# A minibinder for a 2Fe-2S ferredoxin

The target is a 2Fe-2S ferredoxin from Pirellulaceae.

Target sequence: MKDDAGARKSAAESPADRSGADRLAPLPKPDLKSARSRSKKLGLGPGQKVILMCMDRKTAKCASGKEMAAAWKHLKSRMKQWGLKSSKSNDSVRAMRVAVGCIGVCRGGPIMAVMPDGLWYGSCTPQVIDRILKEHVIDGRPVTSHLISPIDLA

Starting binder: GSELLDLIYVLVEKAGSKELAERIYRRAYEIIYGPNSSREAFYELVRELRRMGLERAVALFELMELEEKRGIKVRIEED

Folding the sequences together gives this model.
């Protein structure tokens, strides 16, 4: 065996060499103390929706920073008003808010998604947000008029 | 570990057992970070979590994929 093949395979690669079968054993250890504390503060439960909103302040291509901030504030206020954030029962409809950075959508913001459903919405004015909360989050019926294609999201 | 993966652990542990949480943690880690991140493996775990009624865990797992595959920062708000 000459050195050419060995040098290629044994060459130190900067990123960690990831081979599926060979890399299955070493798992990172979860930080359970922090995660349990965080879970309590978030009120995590099994039957909840997660509402994503794009809060990309760096590029601001999908909407202005003011539009995004207004949408976020409206979502927060409405979820509180309609009792969507808190629950003493796992059977009630509950949602939590998650801010995400740039998702690569160029126009048509503010952008909002409902997970785990995997449905994304554009032009999320306060009125559209109310429709999404009532029709999709509470009633299970997507607001099809405002759906956008999740082109590179999945 | 990511915060999202640690939260999945906690959620699965509360709904089932520590053993189940450890198994789901390993599977999710391998699917997201390992070279065997096929879409079929992803959806198999999604279906398993859904059969257990763990919709929040599905949502967190989907966020992990978004963060890892698209480089999109995810911040969960507590208020």
């Amino acid at each position: 065996m000459k050195d050419d093949a060995g040098a290629r395979k044994s060459a130190a690669e900067s990123p960690a060499d990831r081979s599926g079968a060979d890399r299955l054993a070493p798992l990172p250890k979860p930080d359970l103390k922090s995660a349990r504390s965080r879970s309590k503060k978030l009120g995590l439960g099994p039957g909840q929706k997660v509402i994503l909103m794009c809060m990309d302040r760096k590029t601001a291509k999908c909407a202005s920073g003011k539009e995004m901030a207004a949408a976020w504030k409206h979502l927060k206020s409405r979820m509180k008003q309609w009792g969507l954030k808190s629950s003493k029962s796992n059977d009630s409809v509950r949602a939590m808010r998650v801010a995400v950075g740039c998702i690569g959508v160029c126009r048509g913001g503010p952008i909002m998604a409902v997970m785990p459903d995997g449905l994304w919405y554009g032009s999320c004015t306060p009125q559209v947000i109310d429709r999404i909360l009532k029709e999709h989050v509470i009633d299970g019926r997507p607001v099809t008029s405002h759906l956008i294609s999740p082109i590179d999201l999945a | 570990g990511s915060e999202l993966l640690d939260l999945i652990y906690v959620l699965v542990e509360k709904a089932g057992s520590k053993e189940l949480a450890e198994r789901i943690y390993r599977r999710a880690y391998e699917i997201i970070y390992g070279p065997n991140s096929s879409r079929e493996a992803f959806y198999e775990l999604v279906r398993e979590l859904r059969r257990m009624g763990l919709e929040r865990a599905v949502a967190l797992f989907e966020l992990m994929e978004l963060e890892e595959k698209r480089g999109i920062k995810v911040r969960i708000e507590e208020d």

None of these binders has been made or tested, so every structure and binding effect is a prediction.

## Helix 1, helix 4 and the tail

Design 1 replaces the binder's L with A at position 11 and E with D at position 77. Once these replacements are made, it is predicted to grip about as tightly as the starting binder. In helix 1, A11 gives up packing against target L44 and G45. In the tail, D77 loses target W72 and a backbone hydrogen bond to R97. The contacts do not explain why these losses are tolerated, and the starting binder is kept.

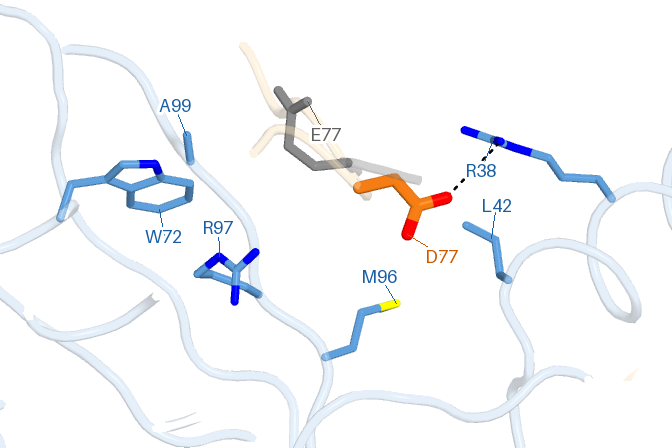
E to D at position 77 near target W72 and R97, with the old side chain gray, the new one orange and target residues blue. Dashes in these pictures mark polar contacts in a single prediction; some don't hold up in repeat predictions, and the text doesn't count them.

Design 2 installs V to I at position 58 and L to E at position 60, and is expected to be a far inferior binder. No reliable bound arrangement emerges. Originally, these helix 4 residues rest on target P116 and graze M96, respectively. A charge at position 60 may disturb hydrophobic packing, although the bulkier I58 could also contribute.

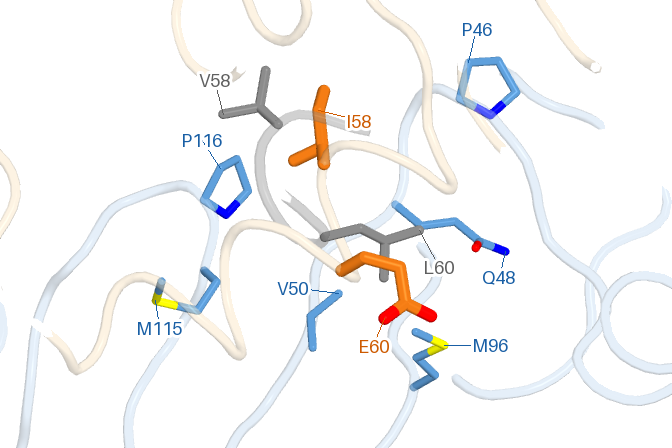
V to I at position 58 and L to E at position 60, overlaid on the earlier pose near target M96 and P116.

Design 3 combines L to I at position 7, E to Y at position 13, R to K at position 39 and L to F at position 54. The prediction flags a large affinity loss. I7 keeps target A35 and R38 but loses S39 and L44, Y13 cannot form the salt bridge to R36, and K39 drops a hydrogen bond to the A154 backbone. Position 54 stays out of steady contact. A loosened helix 1 is one plausible cause.

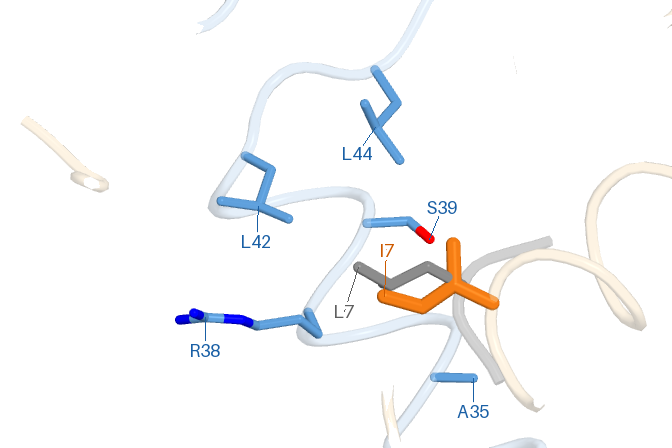
L to I at position 7 beside target A35, R38, S39 and L44.

## Helix 2 and the target's proline-rich loop

Design 4 makes Y to K at position 29 and Y to H at position 33, and its predicted grip is looser than the starting binder's. Y29 lies against target L27 and P28, which K29 only brushes, while neither residue at position 33 makes steady contact. A flat ring probably covers this nonpolar loop better than a flexible, charged chain.

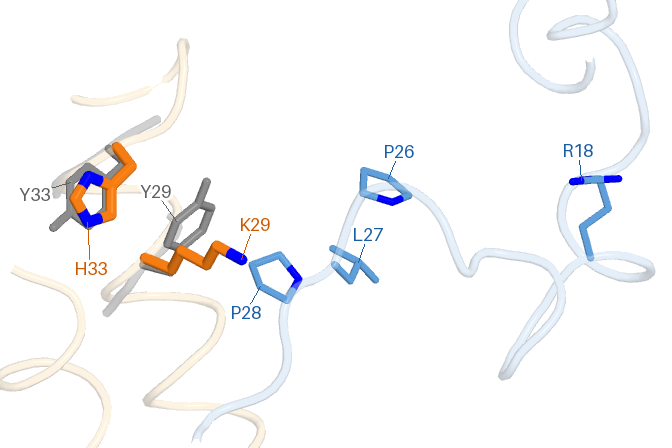
Y to K at position 29 and Y to H at position 33 near target L27 and P28.

With Y to H at position 25 and L to W at position 66, design 5 is modelled as an inferior binder. H25 still touches target P30 but loses the tyrosine's hydrogen bond to the P28 backbone. W66 trades target L153 for L52 and W120, and binder A59 and E62 lose P116, perhaps because the large ring displaces helix 4.

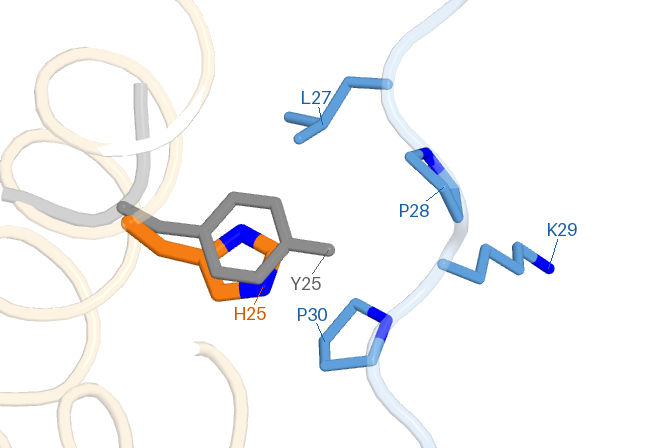
Y to H at position 25 beside target L27, P28 and P30.

## Helix 4 and its surroundings

Design 6 introduces A to S at position 59 and E to Q at position 62. The prediction flags an affinity gain. S59 retains only target V50, but Q62 keeps M115 and P116, adds L153, and hydrogen bonds to the backbones of P116 and L153. Unlike a carboxylate, its amide can donate to backbone carbonyls, which may explain the gain. Binder F42 and Y43 also reach target A154 and D152, respectively. This becomes the best design so far.

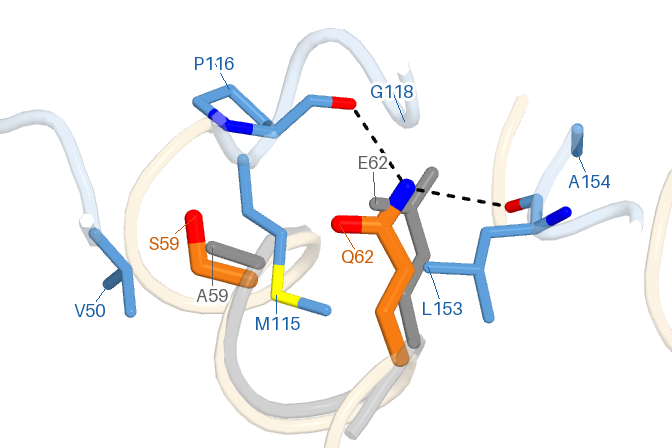
A to S at position 59 and E to Q at position 62 near target V50, M115, P116 and L153.

Once P to D at position 35 and Q to L at position 62 are made, design 7 is expected to hold more loosely than design 6. D35 loses the proline's contact with target L24. L62 touches only P116, and its side chain cannot hydrogen bond. Either replacement could be responsible.

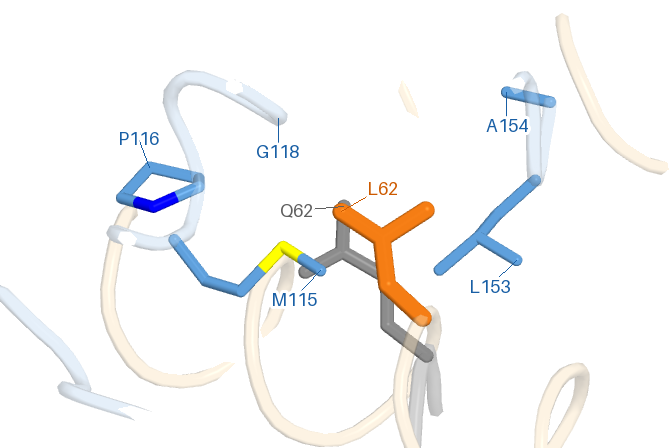
Q to L at position 62 near target M115, P116 and L153.

Design 8, with R to Y at position 39 and D to T at position 79, is also predicted to be inferior. Y39 forfeits the arginine's hydrogen bond to the target D152 backbone, and neutral T79 cannot keep the salt bridges to K76 and R97. The charge at either position may matter.

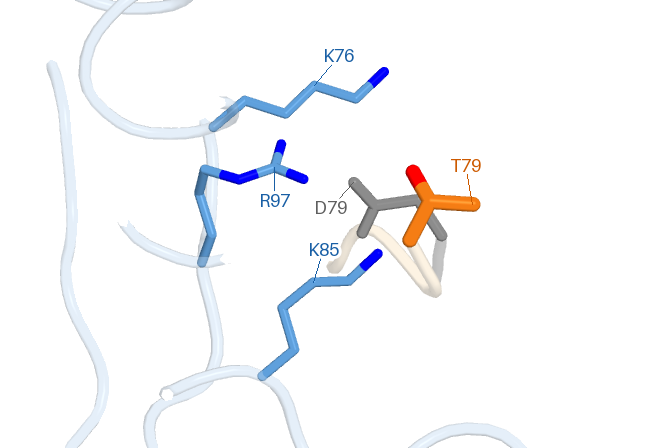
D to T at position 79 near target K76, K85 and R97.

Design 9 carries E to D at position 3, E to P at position 13, Y to E at position 29 and R to Q at position 70. A large affinity loss is predicted, with no dependable binding pose. The original residues meet target R38, R36, the L24–P28 stretch and I151, respectively. Proline may disrupt helix 1, and glutamate seems ill suited to the nonpolar loop, but their effects cannot be separated.

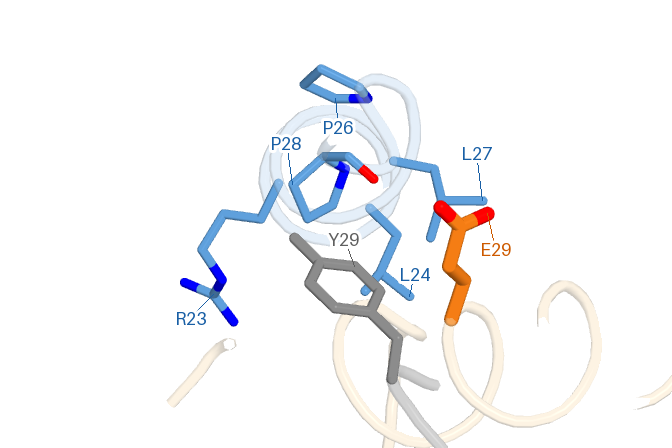
Y to E at position 29, overlaid on the earlier pose near target L24, L27 and P28.

Once F to Y at position 42 and I to Q at position 72 are made, design 10 has about the same predicted grip as design 6. Y42 leaves target L153 and A154. Q72 exchanges packing on V100 and I103 for a hydrogen bond to the C102 backbone, and binder R70 gains backbone hydrogen bonds too. Gains may offset losses, and design 6 is retained.

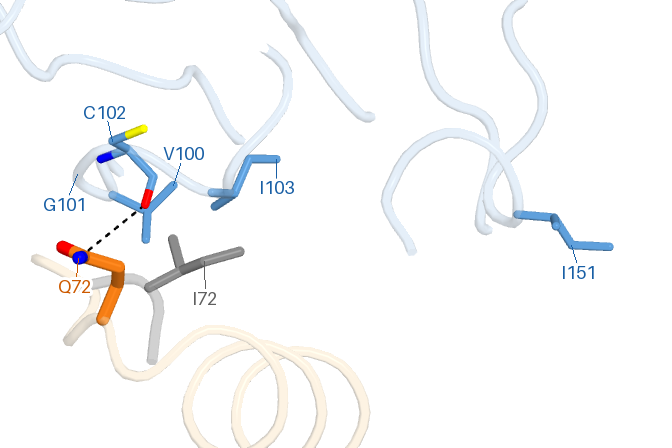
I to Q at position 72 beside target V100, G101, C102 and I103.

## The tail and helix 2

Design 11 installs R to N at position 56, R to E at position 75, E to D at position 77 and E to D at position 78. It is modelled as a superior binder. N56 hydrogen bonds to the target G45 backbone, and E75 preserves backbone pairing with A99. D77 adds salt bridges to target K76 and R97, while D78 bridges K41 as well as R38.

A more negative binder plausibly suits this basic surface. However, D77 brings no net gain in design 1, so its contribution may depend on its neighbours. All four replacements carry forward into the new best design so far.

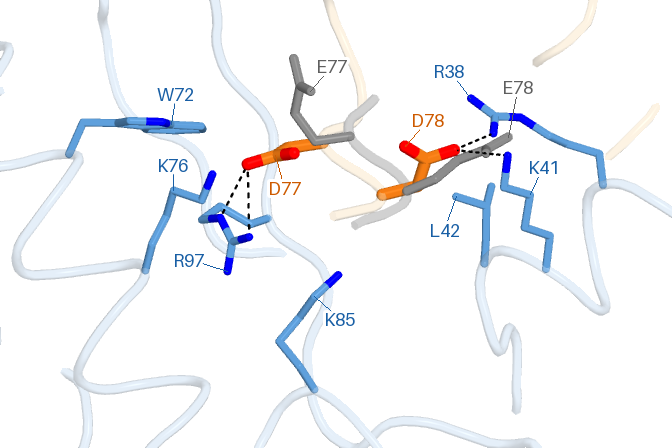
E to D at positions 77 and 78 among target R38, K41, K76 and R97.

Design 12 combines Y to W at position 25, R to S at position 26, Y to G at position 29 and L to E at position 66. The prediction flags a large affinity loss, and no trustworthy complex forms. The first three replacements alter residues covering target L27, P28 and P30, while the fourth puts a charge where leucine meets I151 and L153. Disturbing two nonpolar patches together is probably too costly.

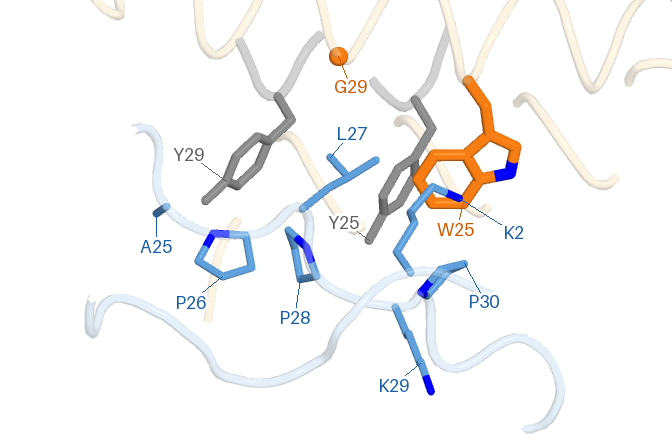
Y to W at position 25 and Y to G at position 29, overlaid on the earlier pose near target L27, P28 and P30.

## Helices 1 to 4 and the following loop

After D to A at position 6 and K to Q at position 14, design 13 is expected to grip about as tightly as design 11. A6 loses a hydrogen bond to the target D31 backbone and only skims P30, while position 14 has no steady partner either way. That bond appears dispensable, and neither replacement is kept.

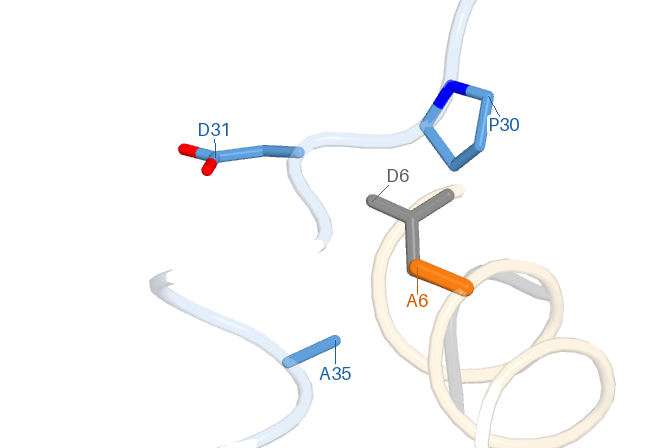
D to A at position 6 near target P30, D31 and A35.

With L to R at position 11 and S to A at position 59, design 14 is a predicted equivalent of design 11, which stays in place. R11 packs against target L44 and G45, and A59 regains M115 and P116. Since reversing the serine is tolerated, Q62 is the likelier source of design 6's gain.

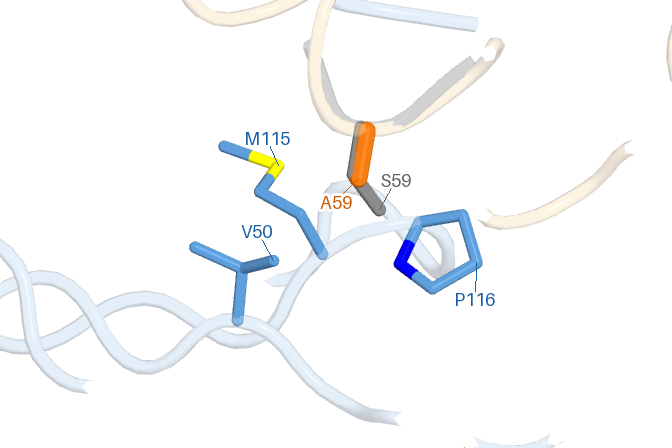
S to A at position 59 beside target V50, M115 and P116.

Design 15 makes R to Q at position 26 and I to K at position 72. The prediction flags little change in affinity. Q26 still rests on target L27, whereas K72 only grazes V100, C102 and I103. As in design 10, the isoleucine seems replaceable. Design 11 remains the best design so far.

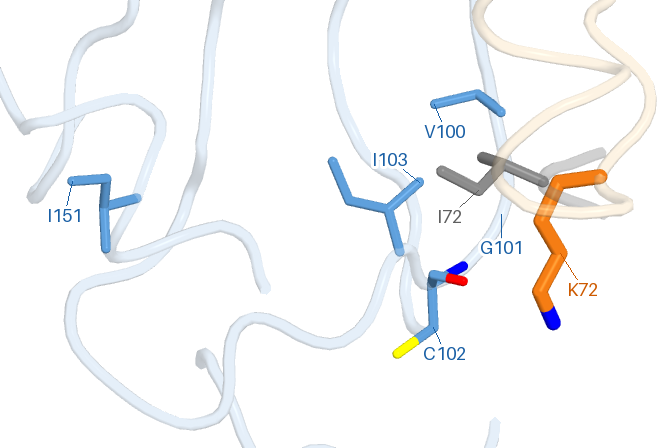
I to K at position 72 near target V100, C102 and I103.

Once Y to L at position 9, F to L at position 42, Q to M at position 62 and K to M at position 73 are made, design 16 is predicted to grip more loosely. L9 and M73 preserve their predecessors' contacts, but L42 loses target L153. M62 keeps only M115 and forfeits the backbone hydrogen bonds. This echoes design 7, although neither design isolates position 62.

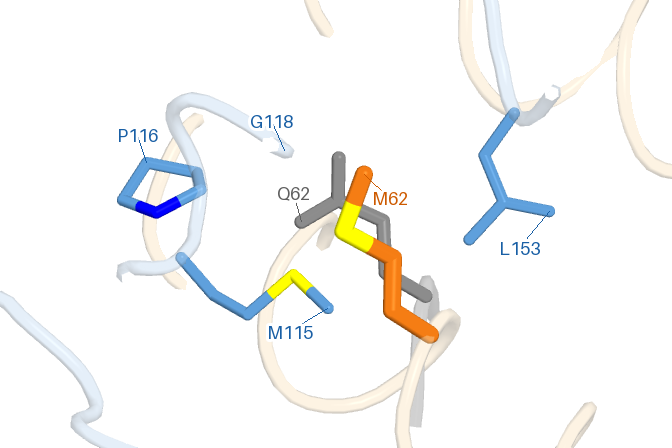
Q to M at position 62 near target M115, P116 and L153.

## The whole interface

Design 11 is the best overall, and its predicted binding is far better than the starting binder's. It carries N56, S59, Q62, E75, D77 and D78.

Final binder: GSELLDLIYVLVEKAGSKELAERIYRRAYEIIYGPNSSREAFYELVRELRRMGLENAVSLFQLMELEEKRGIKVEIDDD

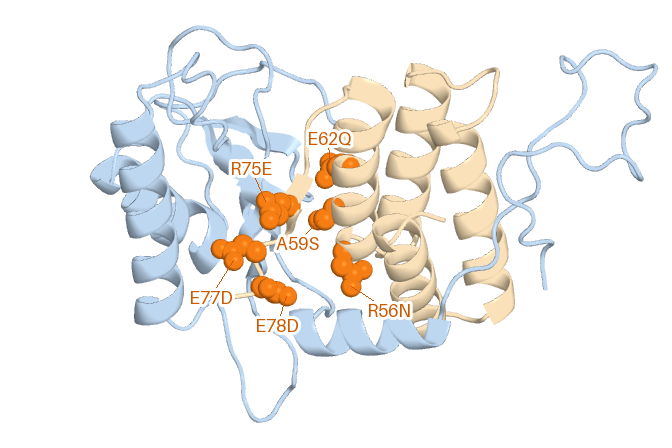
The final complex, with the target pale blue, the binder pale orange and side chains that differ from the start as orange spheres.

The predictions favor an amide at binder position 62, hydrogen bonding to the backbones of target P116 and L153. They also favor an acidic tail, with aspartates at positions 77 to 79 facing target R38, K41, K76 and R97, beside backbone pairing with A99 and G101.

Elsewhere, the better-predicted designs keep tyrosines at positions 25 and 29 against the target's proline-rich loop, L7 and E13 along its A35–S39 helix, R39 near D152, and L66 against I151 and L153. Binder positions 6, 11, 14, 26, 59 and 72 appear more forgiving. Although these inferences come from combined replacements, the predictions argue against charges at positions 29, 60 and 66, a nonpolar side chain at position 62, and proline within helix 1.